Q: The target is an ExeA-like protein from Pseudomonadota: MLIGYLTGEKPVSAELVESVLSRQLDDLEPTLTRHGYRIKDLVEQFDAKPTEIKALFSNALDPVRAAELRDKMLAAGLPI

The starting antibody Fv is: VH: QITLKESGPTLVKPTQTLTLTCTFSGFSLDEGYVGISWIRQPPGKALEWLASILSDDRKYYNPSLKSRLTVTKDTSKNQVVLTMTNMDPVDTATYYCAREYRFRADYWGQGTLVTVSS VL: DIQMTQSPSSLSTSVGDRVTITCRASQDIMIYLAWYQQKPGKAPKLLIYDATSLQSGVASRFSGSGSGTDFTFTISSLQPEDVATYFCQQYADYPETFGQGTKLEIK

Predicted structure:
């Protein structure tokens, strides 16, 4: 894995490696969990109900609302 | 200081439409994490959530009443309006509006009793 | 819908006593539970939010505990002004739902 060499002198972290793999798998929840985001953190940061976050992770949320939340997460710089 | 007050008719006949206005001060619906909830309490009974309208204009309705409820806001007037159609005597209750901050009702109006009878 | 079952429905106890009221949610609501006090003819007043956090301006004798489905509200030493009905509320999901209330009286 070459990610560690791209980010500088530190060894590649397991967190960084898992972030790359999660993007390949297109799985939102594992990526956010590996970066320390719990449901509580997402509820507070994005003003969303806990059940909306759970539905987003299980692909059960209304598509318009899901896109809105993903756009807010991207704008905030989350690694998704 | 944050205050909310409900206004509207106190007596409504069955089948009529109820319109209630929540007027508030000390905060704005332009603020993040803020909304207005409508909650009712039949005499001697538990509170029942009716509807919420959030600062970003998301609207949520109690599914058991959804076809009868409409909530709207006028941010420039600091008002939220609840409309409830086809009133019935079982809808007799005290109606509250409350500020919803991060989904919890932290400030409540005094409430207005709406009696539905012929 | 998430049902909130509150216990007991009424309680009569003495000034200075410790009071405990419980709420059980029919589904996991994590920490998203509030406790309210309501005196006759008045609107509810928020006491505790997020299961354990004390609302600003609320006396420290009030506390909350629990997470998931089982929650407890405690008054450490009952005062005469605490005579009221107490409600729990979940706000994890719509529709938001309330417990049926606990009427607290002094013997």
């Amino acid at each position: 894995m070459l990610i560690g060499y791209l980010t500088g002198e530190k060894p590649v972290s397991a967190e960084l490696v898992e972030s790359v793999l999660s993007r390949q798998l297109d799985d939102l929840e594992p990526t956010l969990t590996r970066h320390g985001y719990r449901i509580k953190d997402l509820v507070e940061q994005f003003d969303a109900k806990p059940t909306e976050i759970k539905a987003l992770f299980s692909n059960a949320l209304d598509p318009v609302r899901a896109a809105e939340l993903r756009d807010k997460m991207l704008a905030a710089g989350l690694p998704i | 200081q944050i205050t909310l007050k409900e206004s509207g008719p106190t007596l409504v006949k069955p089948t009529q439409t109820l319109t209630l206005t929540c007027t508030f001060s000390g905060f704005s619906l332009d603020e993040g994490y803020v909304g207005i909830s409508w909650i009712r309490q039949p005499p001697g009974k538990a509170l029942e959530w009716l509807a919420s309208i959030l600062s970003d204009d998301r609207k949520y309705y109690n599914p058991s009443l959804k076809s009868r409820l409409t909530v709207t806001k006028d941010t420039s007037k600091n008002q939220v309006v609840l409309t409830m159609t086809n009133m019935d005597p079982v809808d007799t209750a005290t109606y509250y509006c409350a500020r919803e901050y991060r989904f919890r009702a932290d400030y409540w109006g005094q409430g207005t009793l709406v009696t539905v009878s012929s | 819908d998430i049902q909130m079952t509150q216990s007991p429905s009424s309680l009569s106890t003495s000034v200075g006593d410790r009071v405990t009221i419980t709420c059980r949610a029919s589904q996991d609501i994590m920490i998203y539970l509030a406790w309210y006090q309501q005196k006759p003819g008045k609107a509810p007043k928020l006491l505790i939010y997020d299961a354990t956090s004390l609302q600003s301006g609320v006396a420290s004798r009030f506390s909350g505990s629990g997470s998931g489905t089982d929650f407890t509200f405690t008054i450490s030493s009952l005062q005469p002004e605490d005579v009221a009905t107490y409600f729990c509320q979940q706000y994890a999901d719509y529709p938001e739902t309330f417990g049926q209330g606990t009427k607290l009286e002094i013997k």

A: The structures and binding outcomes here are all predictions, with no experiment behind them.

Q: Numbering each chain sequentially, would ordering light-chain M30I, D93G and Y94F give me a better predicted binder than I have now?

A: The starting design has no reliable placement on the target, so the old residues have no known partners. No, the prediction is a worse binder. The variant cannot be placed reliably either, leaving no contacts to explain the drop.

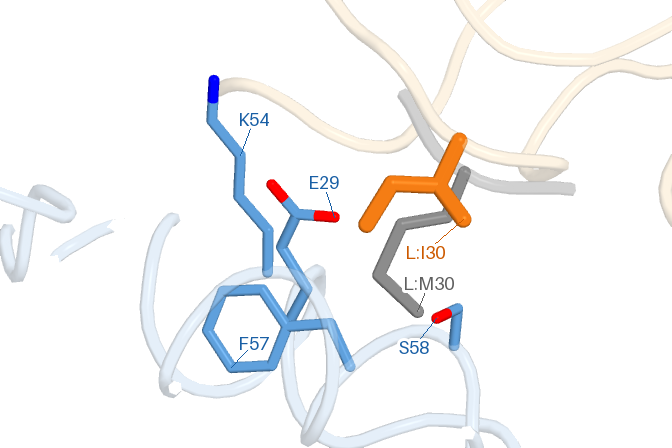
Light-chain M30I, with the old binder overlaid on the new pose, shows the old side chain in gray, the new in orange, and target E29, K54, F57 and S58 in blue. Throughout, dashed lines are the polar contacts of just the one model drawn; the text follows the consensus of the predictions, so the two can differ.

Q: Is modelled binding worse or better with light-chain M30F alone?

A: What M30 touches is uncertain. Predicted binding is worse, and the aromatic replacement yields no dependable pose. The starting design remains the current lead.

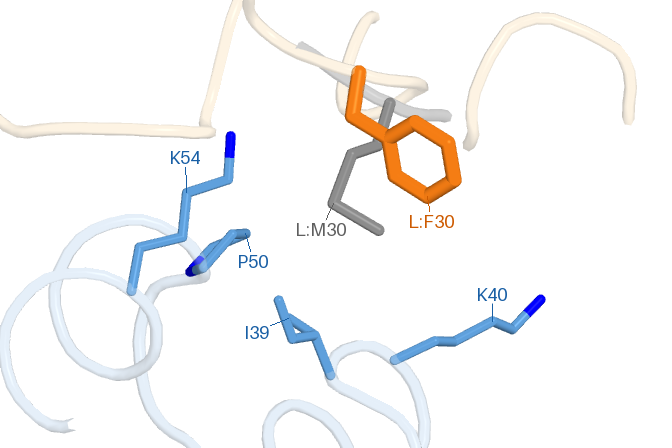
Light-chain M30F is shown with target I39, K40, P50 and K54.

Q: Would heavy-chain Y60R with light-chain D93F be expected to raise or lower binding?

A: Neither old residue has an assignable contact. The pair is predicted to lower it. The binding mode stays unresolved, and so does the reason.

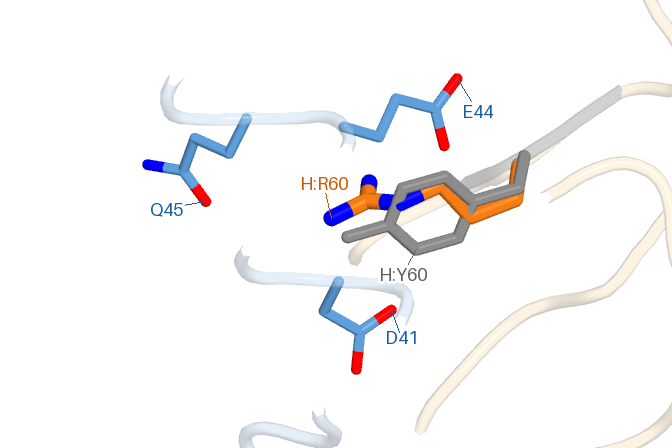
Heavy-chain Y60R is shown with target D41, E44 and Q45, the old binder overlaid on the new pose.

Q: How does heavy-chain F103H with light-chain I31F and P95L fare?

A: Again, the old contacts are unknown. This variant is predicted to fare far better and becomes the current lead, now with a defined pose. In CDR-H3, H103 hydrogen-bonds to the side chain and backbone of target D47 and rests against D47 and K49. Light-chain F31 meets target K40, while light-chain L95 makes no lasting contact. Histidine plausibly suits this charged target loop by offering hydrogen bonds that phenylalanine cannot, but the three mutations share the credit.

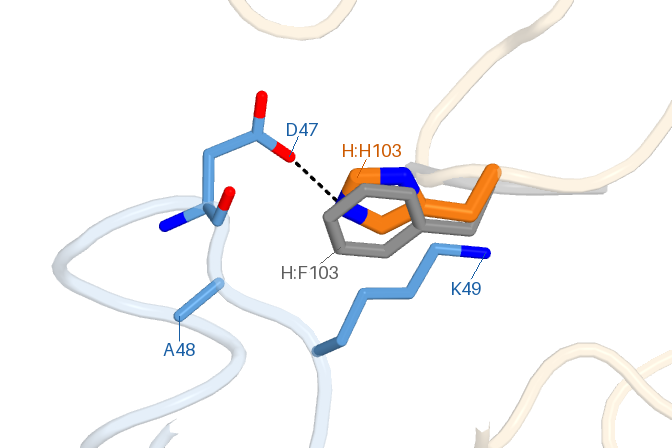
Heavy-chain F103H is shown with target D47, A48 and K49.

Q: I'm tempted to drop heavy-chain G32F with Y33R. Would I miss a better predicted binder?

A: In CDR-H1, G32 has no stable contact and Y33 lies against target D47. Yes, keep the pair; modelled binding improves, making this the current lead. F32 and R33 both pack against target D47, and R33 adds a salt bridge to target E44 and a hydrogen bond to its backbone. Heavy-chain R102 trades its own bond to that backbone for a salt bridge with E44. Extra positive charge and packing probably suit this acidic patch, though neither mutation is isolated.

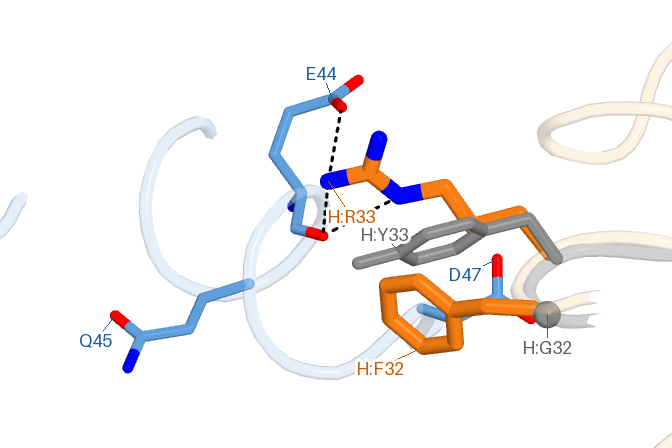
Heavy-chain Y33R and G32F are shown with target E44, Q45 and D47.

Q: Would light-chain D93I be expected to give me a better binder?

A: D93, in CDR-L3, packs against and hydrogen-bonds to target T51, and its backbone bonds to target K49. No, a far worse binder is predicted. Isoleucine keeps the packing but loses both bonds, and heavy-chain H103 loses its bond to the target's D47 backbone. Light-chain Y91 and Y94 gain contacts with target K49, apparently too little to replace a polar partner for T51.

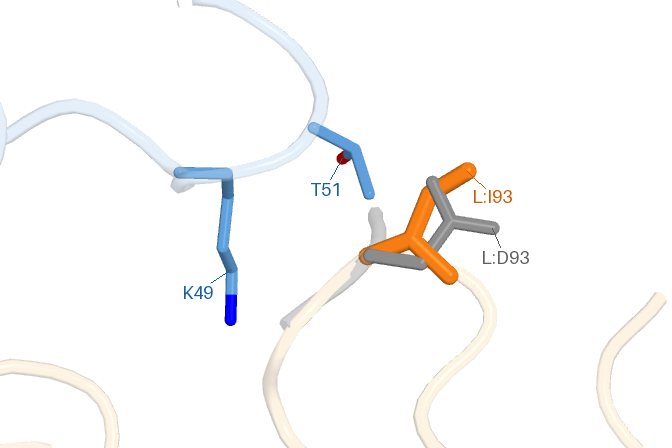
Light-chain D93I is shown with target K49 and T51.

Q: Is predicted binding worse or better with heavy-chain F32K and R33Y plus light-chain F31I?

A: F32 and R33 cover target D47, R33 pairs with target E44, and F31 touches target K40. Computed binding is worse. K32 and I31 make no stable contact, and Y33 retains only the packing against D47. Losing the salt bridge and both phenylalanine contacts is a likely cause, but this step cannot separate their effects.

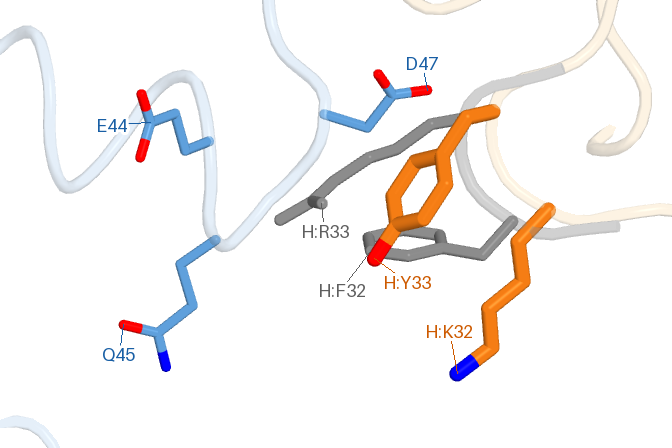
Heavy-chain R33Y and F32K are shown with target E44, Q45 and D47.

Q: Would heavy-chain H103Y be expected to raise or lower binding?

A: In the current lead, H103 hydrogen-bonds to the target's D47 side chain and the D47 and A48 backbone, while packing against D47 and K49. The mutation is predicted to lower binding sharply. Tyrosine touches all three residues but keeps only the bond to the D47 backbone, and heavy-chain D56 ends up near the like-charged target D47. This site seems to reward histidine's compact hydrogen-bonding geometry over a larger ring.

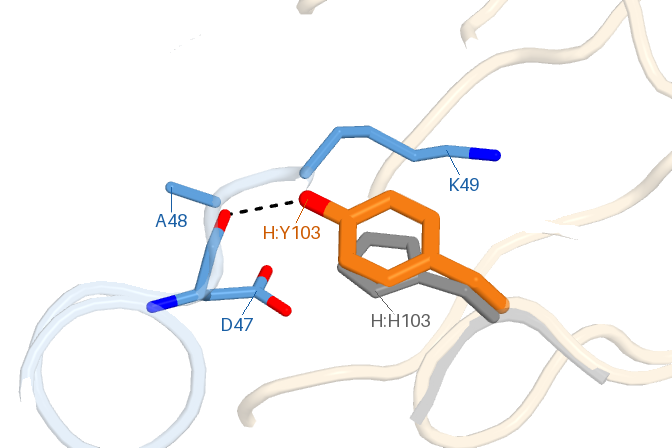
Heavy-chain H103Y is shown with target D47, A48 and K49.

Q: How does heavy-chain F32N with H103D fare against the current lead?

A: F32 leans on target D47, and H103 grips the target loop from D47 to K49. The variant is predicted to fare worse. N32 loses contact, and D103 gains a salt bridge to target K49 but gives up histidine's hydrogen bonds. Although heavy-chain R33 now pairs with target D47, heavy-chain D103 and D56 both sit near that acid, so repulsion may contribute.

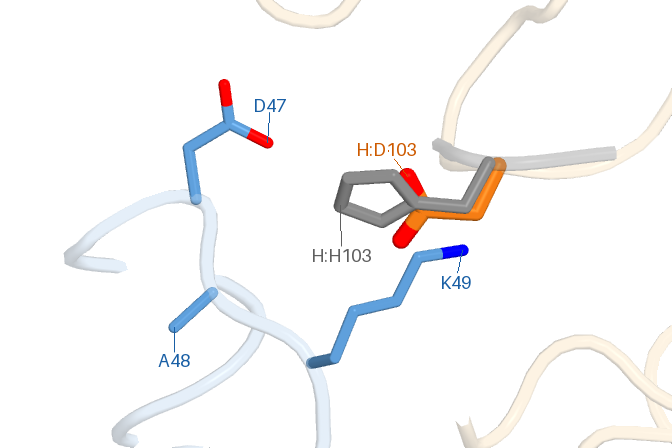
Heavy-chain H103D is shown with target D47, A48 and K49.

Q: Would skipping light-chain Y32K mean missing a better predicted binder?

A: Y32, in CDR-L1, lies across target V43 and P50. No, drop it; computed binding declines steeply. Lysine keeps P50 but loses V43, and heavy-chain H103 loses its bond to the target's A48 backbone. New packing by light-chain M30 and A92 does not compensate. A broad ring probably covers this nonpolar patch better than a flexible, charged chain.

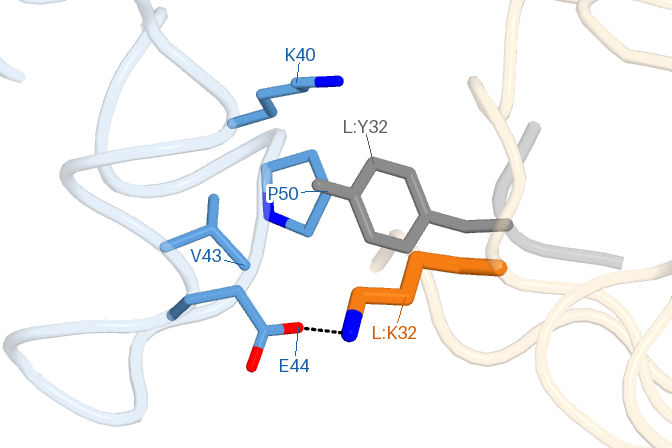
Light-chain Y32K is shown with target K40, V43, E44 and P50.

Q: Would ordering light-chain F31W with Y91E be expected to get me a better binder?

A: F31 rests on target K40, while Y91 only grazes target K49 and P50. No, it is modelled as a worse binder. W31 keeps the K40 contact, and E91 bonds to K49 through its backbone without forming a salt bridge. Light-chain Y94 gains contacts, but light-chain Y32 leaves target V43, and light-chain D93 and heavy-chain H103 each lose a hydrogen bond. The pair may unsettle its neighbours.

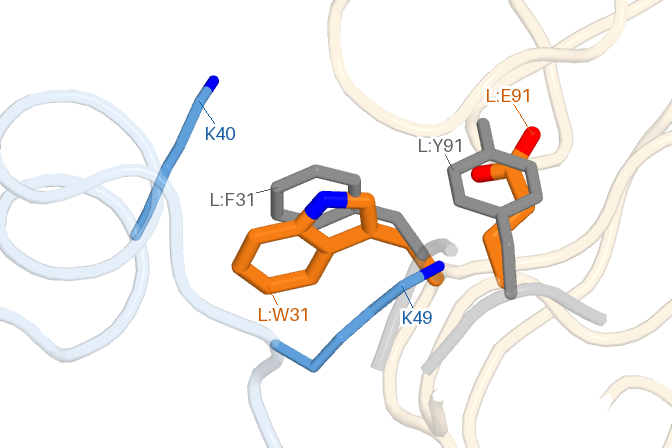
Light-chain Y91E and F31W are shown with target K40 and K49.

Q: Is computed binding worse or better with heavy-chain D56L?

A: D56, in CDR-H2, forms a salt bridge with target K72. Binding is predicted to be worse. Leucine hardly reaches K72, and heavy-chain R58 switches from target D47 to E68. Heavy-chain Y60 and E100 pick up target E52 and K49 respectively, but the original charge pairs appear to be worth more.

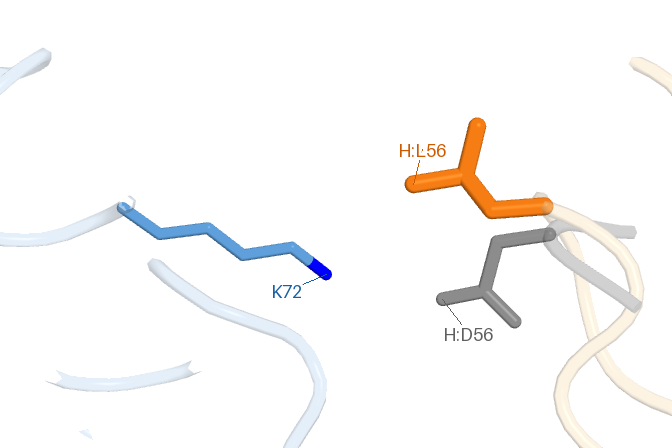
Heavy-chain D56L is shown with target K72.

Q: Would heavy-chain R33K and R58K with light-chain Y94W be expected to raise or lower binding?

A: R33 holds target E44 and touches D47, R58 pairs with target D47 and lies against R65, and Y94 brushes target K49 and T51. The three mutations are predicted to lower binding by a wide margin. K33 moves its salt bridge to D47, while K58 leaves D47 for target E68, close to the positive R65 and K72. W94 packs against target K49 and E52 and hydrogen-bonds to E52, but the bridge from heavy-chain D56 to target K72 disappears. Lysine may be unable to reproduce arginine's branching contacts, though tryptophan could share the blame.

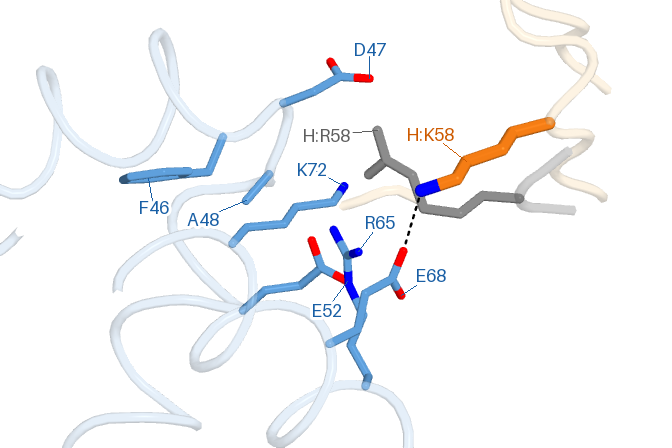
Heavy-chain R58K is shown with target D47, E52, R65, E68 and K72.

Q: How does heavy-chain R102L with light-chain Y91V and Y94F fare?

A: R102 forms a salt bridge with target E44, and the tyrosines skim the target between K49 and T51. The variant fares far worse in the prediction and no longer has a trustworthy pose. Removing a charge partner for E44 is a plausible cause, but the tyrosine mutations may matter too.

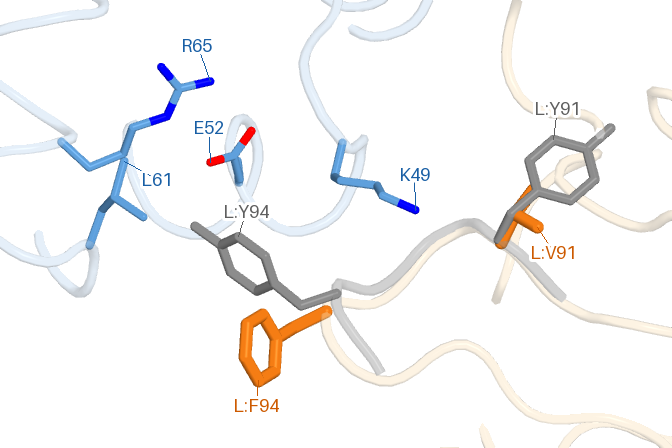
Light-chain Y94F and Y91V are shown with target K49, E52, L61 and R65, the variant overlaid on the earlier design's pose.

Q: I'm tempted to leave out heavy-chain G35A. Would I miss a better predicted binder?

A: G35, in CDR-H1, has no stable target contact. Yes, keep the variant; it is predicted to bind better and becomes the current lead. Alanine makes no stable contact either. Light-chain Y91 and Y94 gain contacts with target K49, while heavy-chain H103 loses its bond to the target's D47 backbone. The same shifts accompany light-chain D93I, so they do not explain the gain by themselves. The added methyl might steady the antibody's own structure.

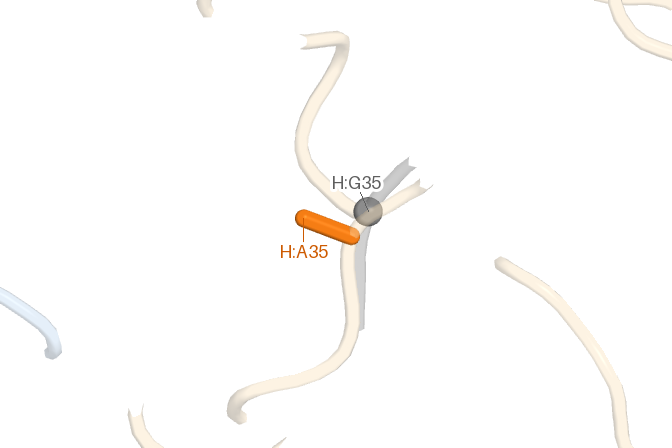
Heavy-chain G35A is shown with no target residue near enough to draw.

Q: Which design comes out best overall?

A: The one carrying heavy-chain G32F, Y33R, G35A and F103H with light-chain I31F and P95L. It is predicted to bind far better than the start, with moderate confidence in the modelled interface.

Its sequence is: VH: QITLKESGPTLVKPTQTLTLTCTFSGFSLDEFRVAISWIRQPPGKALEWLASILSDDRKYYNPSLKSRLTVTKDTSKNQVVLTMTNMDPVDTATYYCAREYRHRADYWGQGTLVTVSS VL: DIQMTQSPSSLSTSVGDRVTITCRASQDIMFYLAWYQQKPGKAPKLLIYDATSLQSGVASRFSGSGSGTDFTFTISSLQPEDVATYFCQQYADYLETFGQGTKLEIK

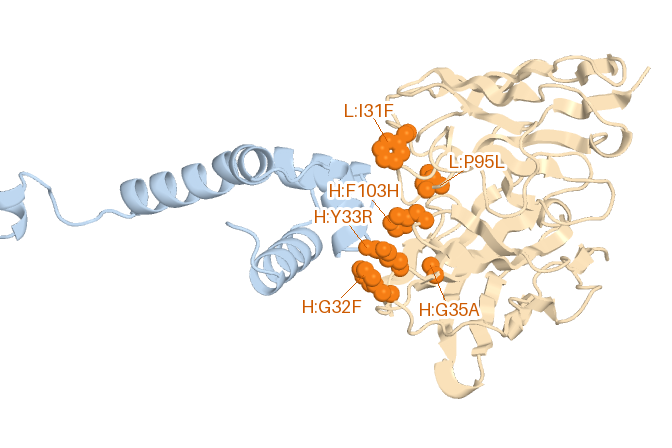
The final complex shows the target in pale blue and the binder in pale orange, with side chains that differ from the start as orange spheres.

Q: What does this target want from a binder?

A: The predictions favor a polar grip on target E44 and the D47 to K49 loop. On the heavy chain, that means histidine at 103 for hydrogen bonds, arginines at 33 and 102 for target E44, arginine at 58 for target D47 and E52, and aspartate at 56 for target K72. Phenylalanine at 32 adds packing, and alanine at 35 seems to help indirectly.

On the light chain, they favor tyrosine at 32 over target V43 and P50, aspartate at 93 beside target T51, and phenylalanine at 31 against target K40. Light-chain Y91, A92, Y94 and E96 complete the contacts around target K49, T51 and E52.

Single mutations give the clearest support to heavy-chain A35, D56 and H103 and light-chain Y32 and D93; the rest relies on combined mutations or contacts alone. The predictions argue against swapping those aspartates for hydrophobic residues, putting lysine on the nonpolar patch, or enlarging the histidine to tyrosine. Less certainly, they also discourage adding acid beside target D47 and treating lysine as a substitute for arginine.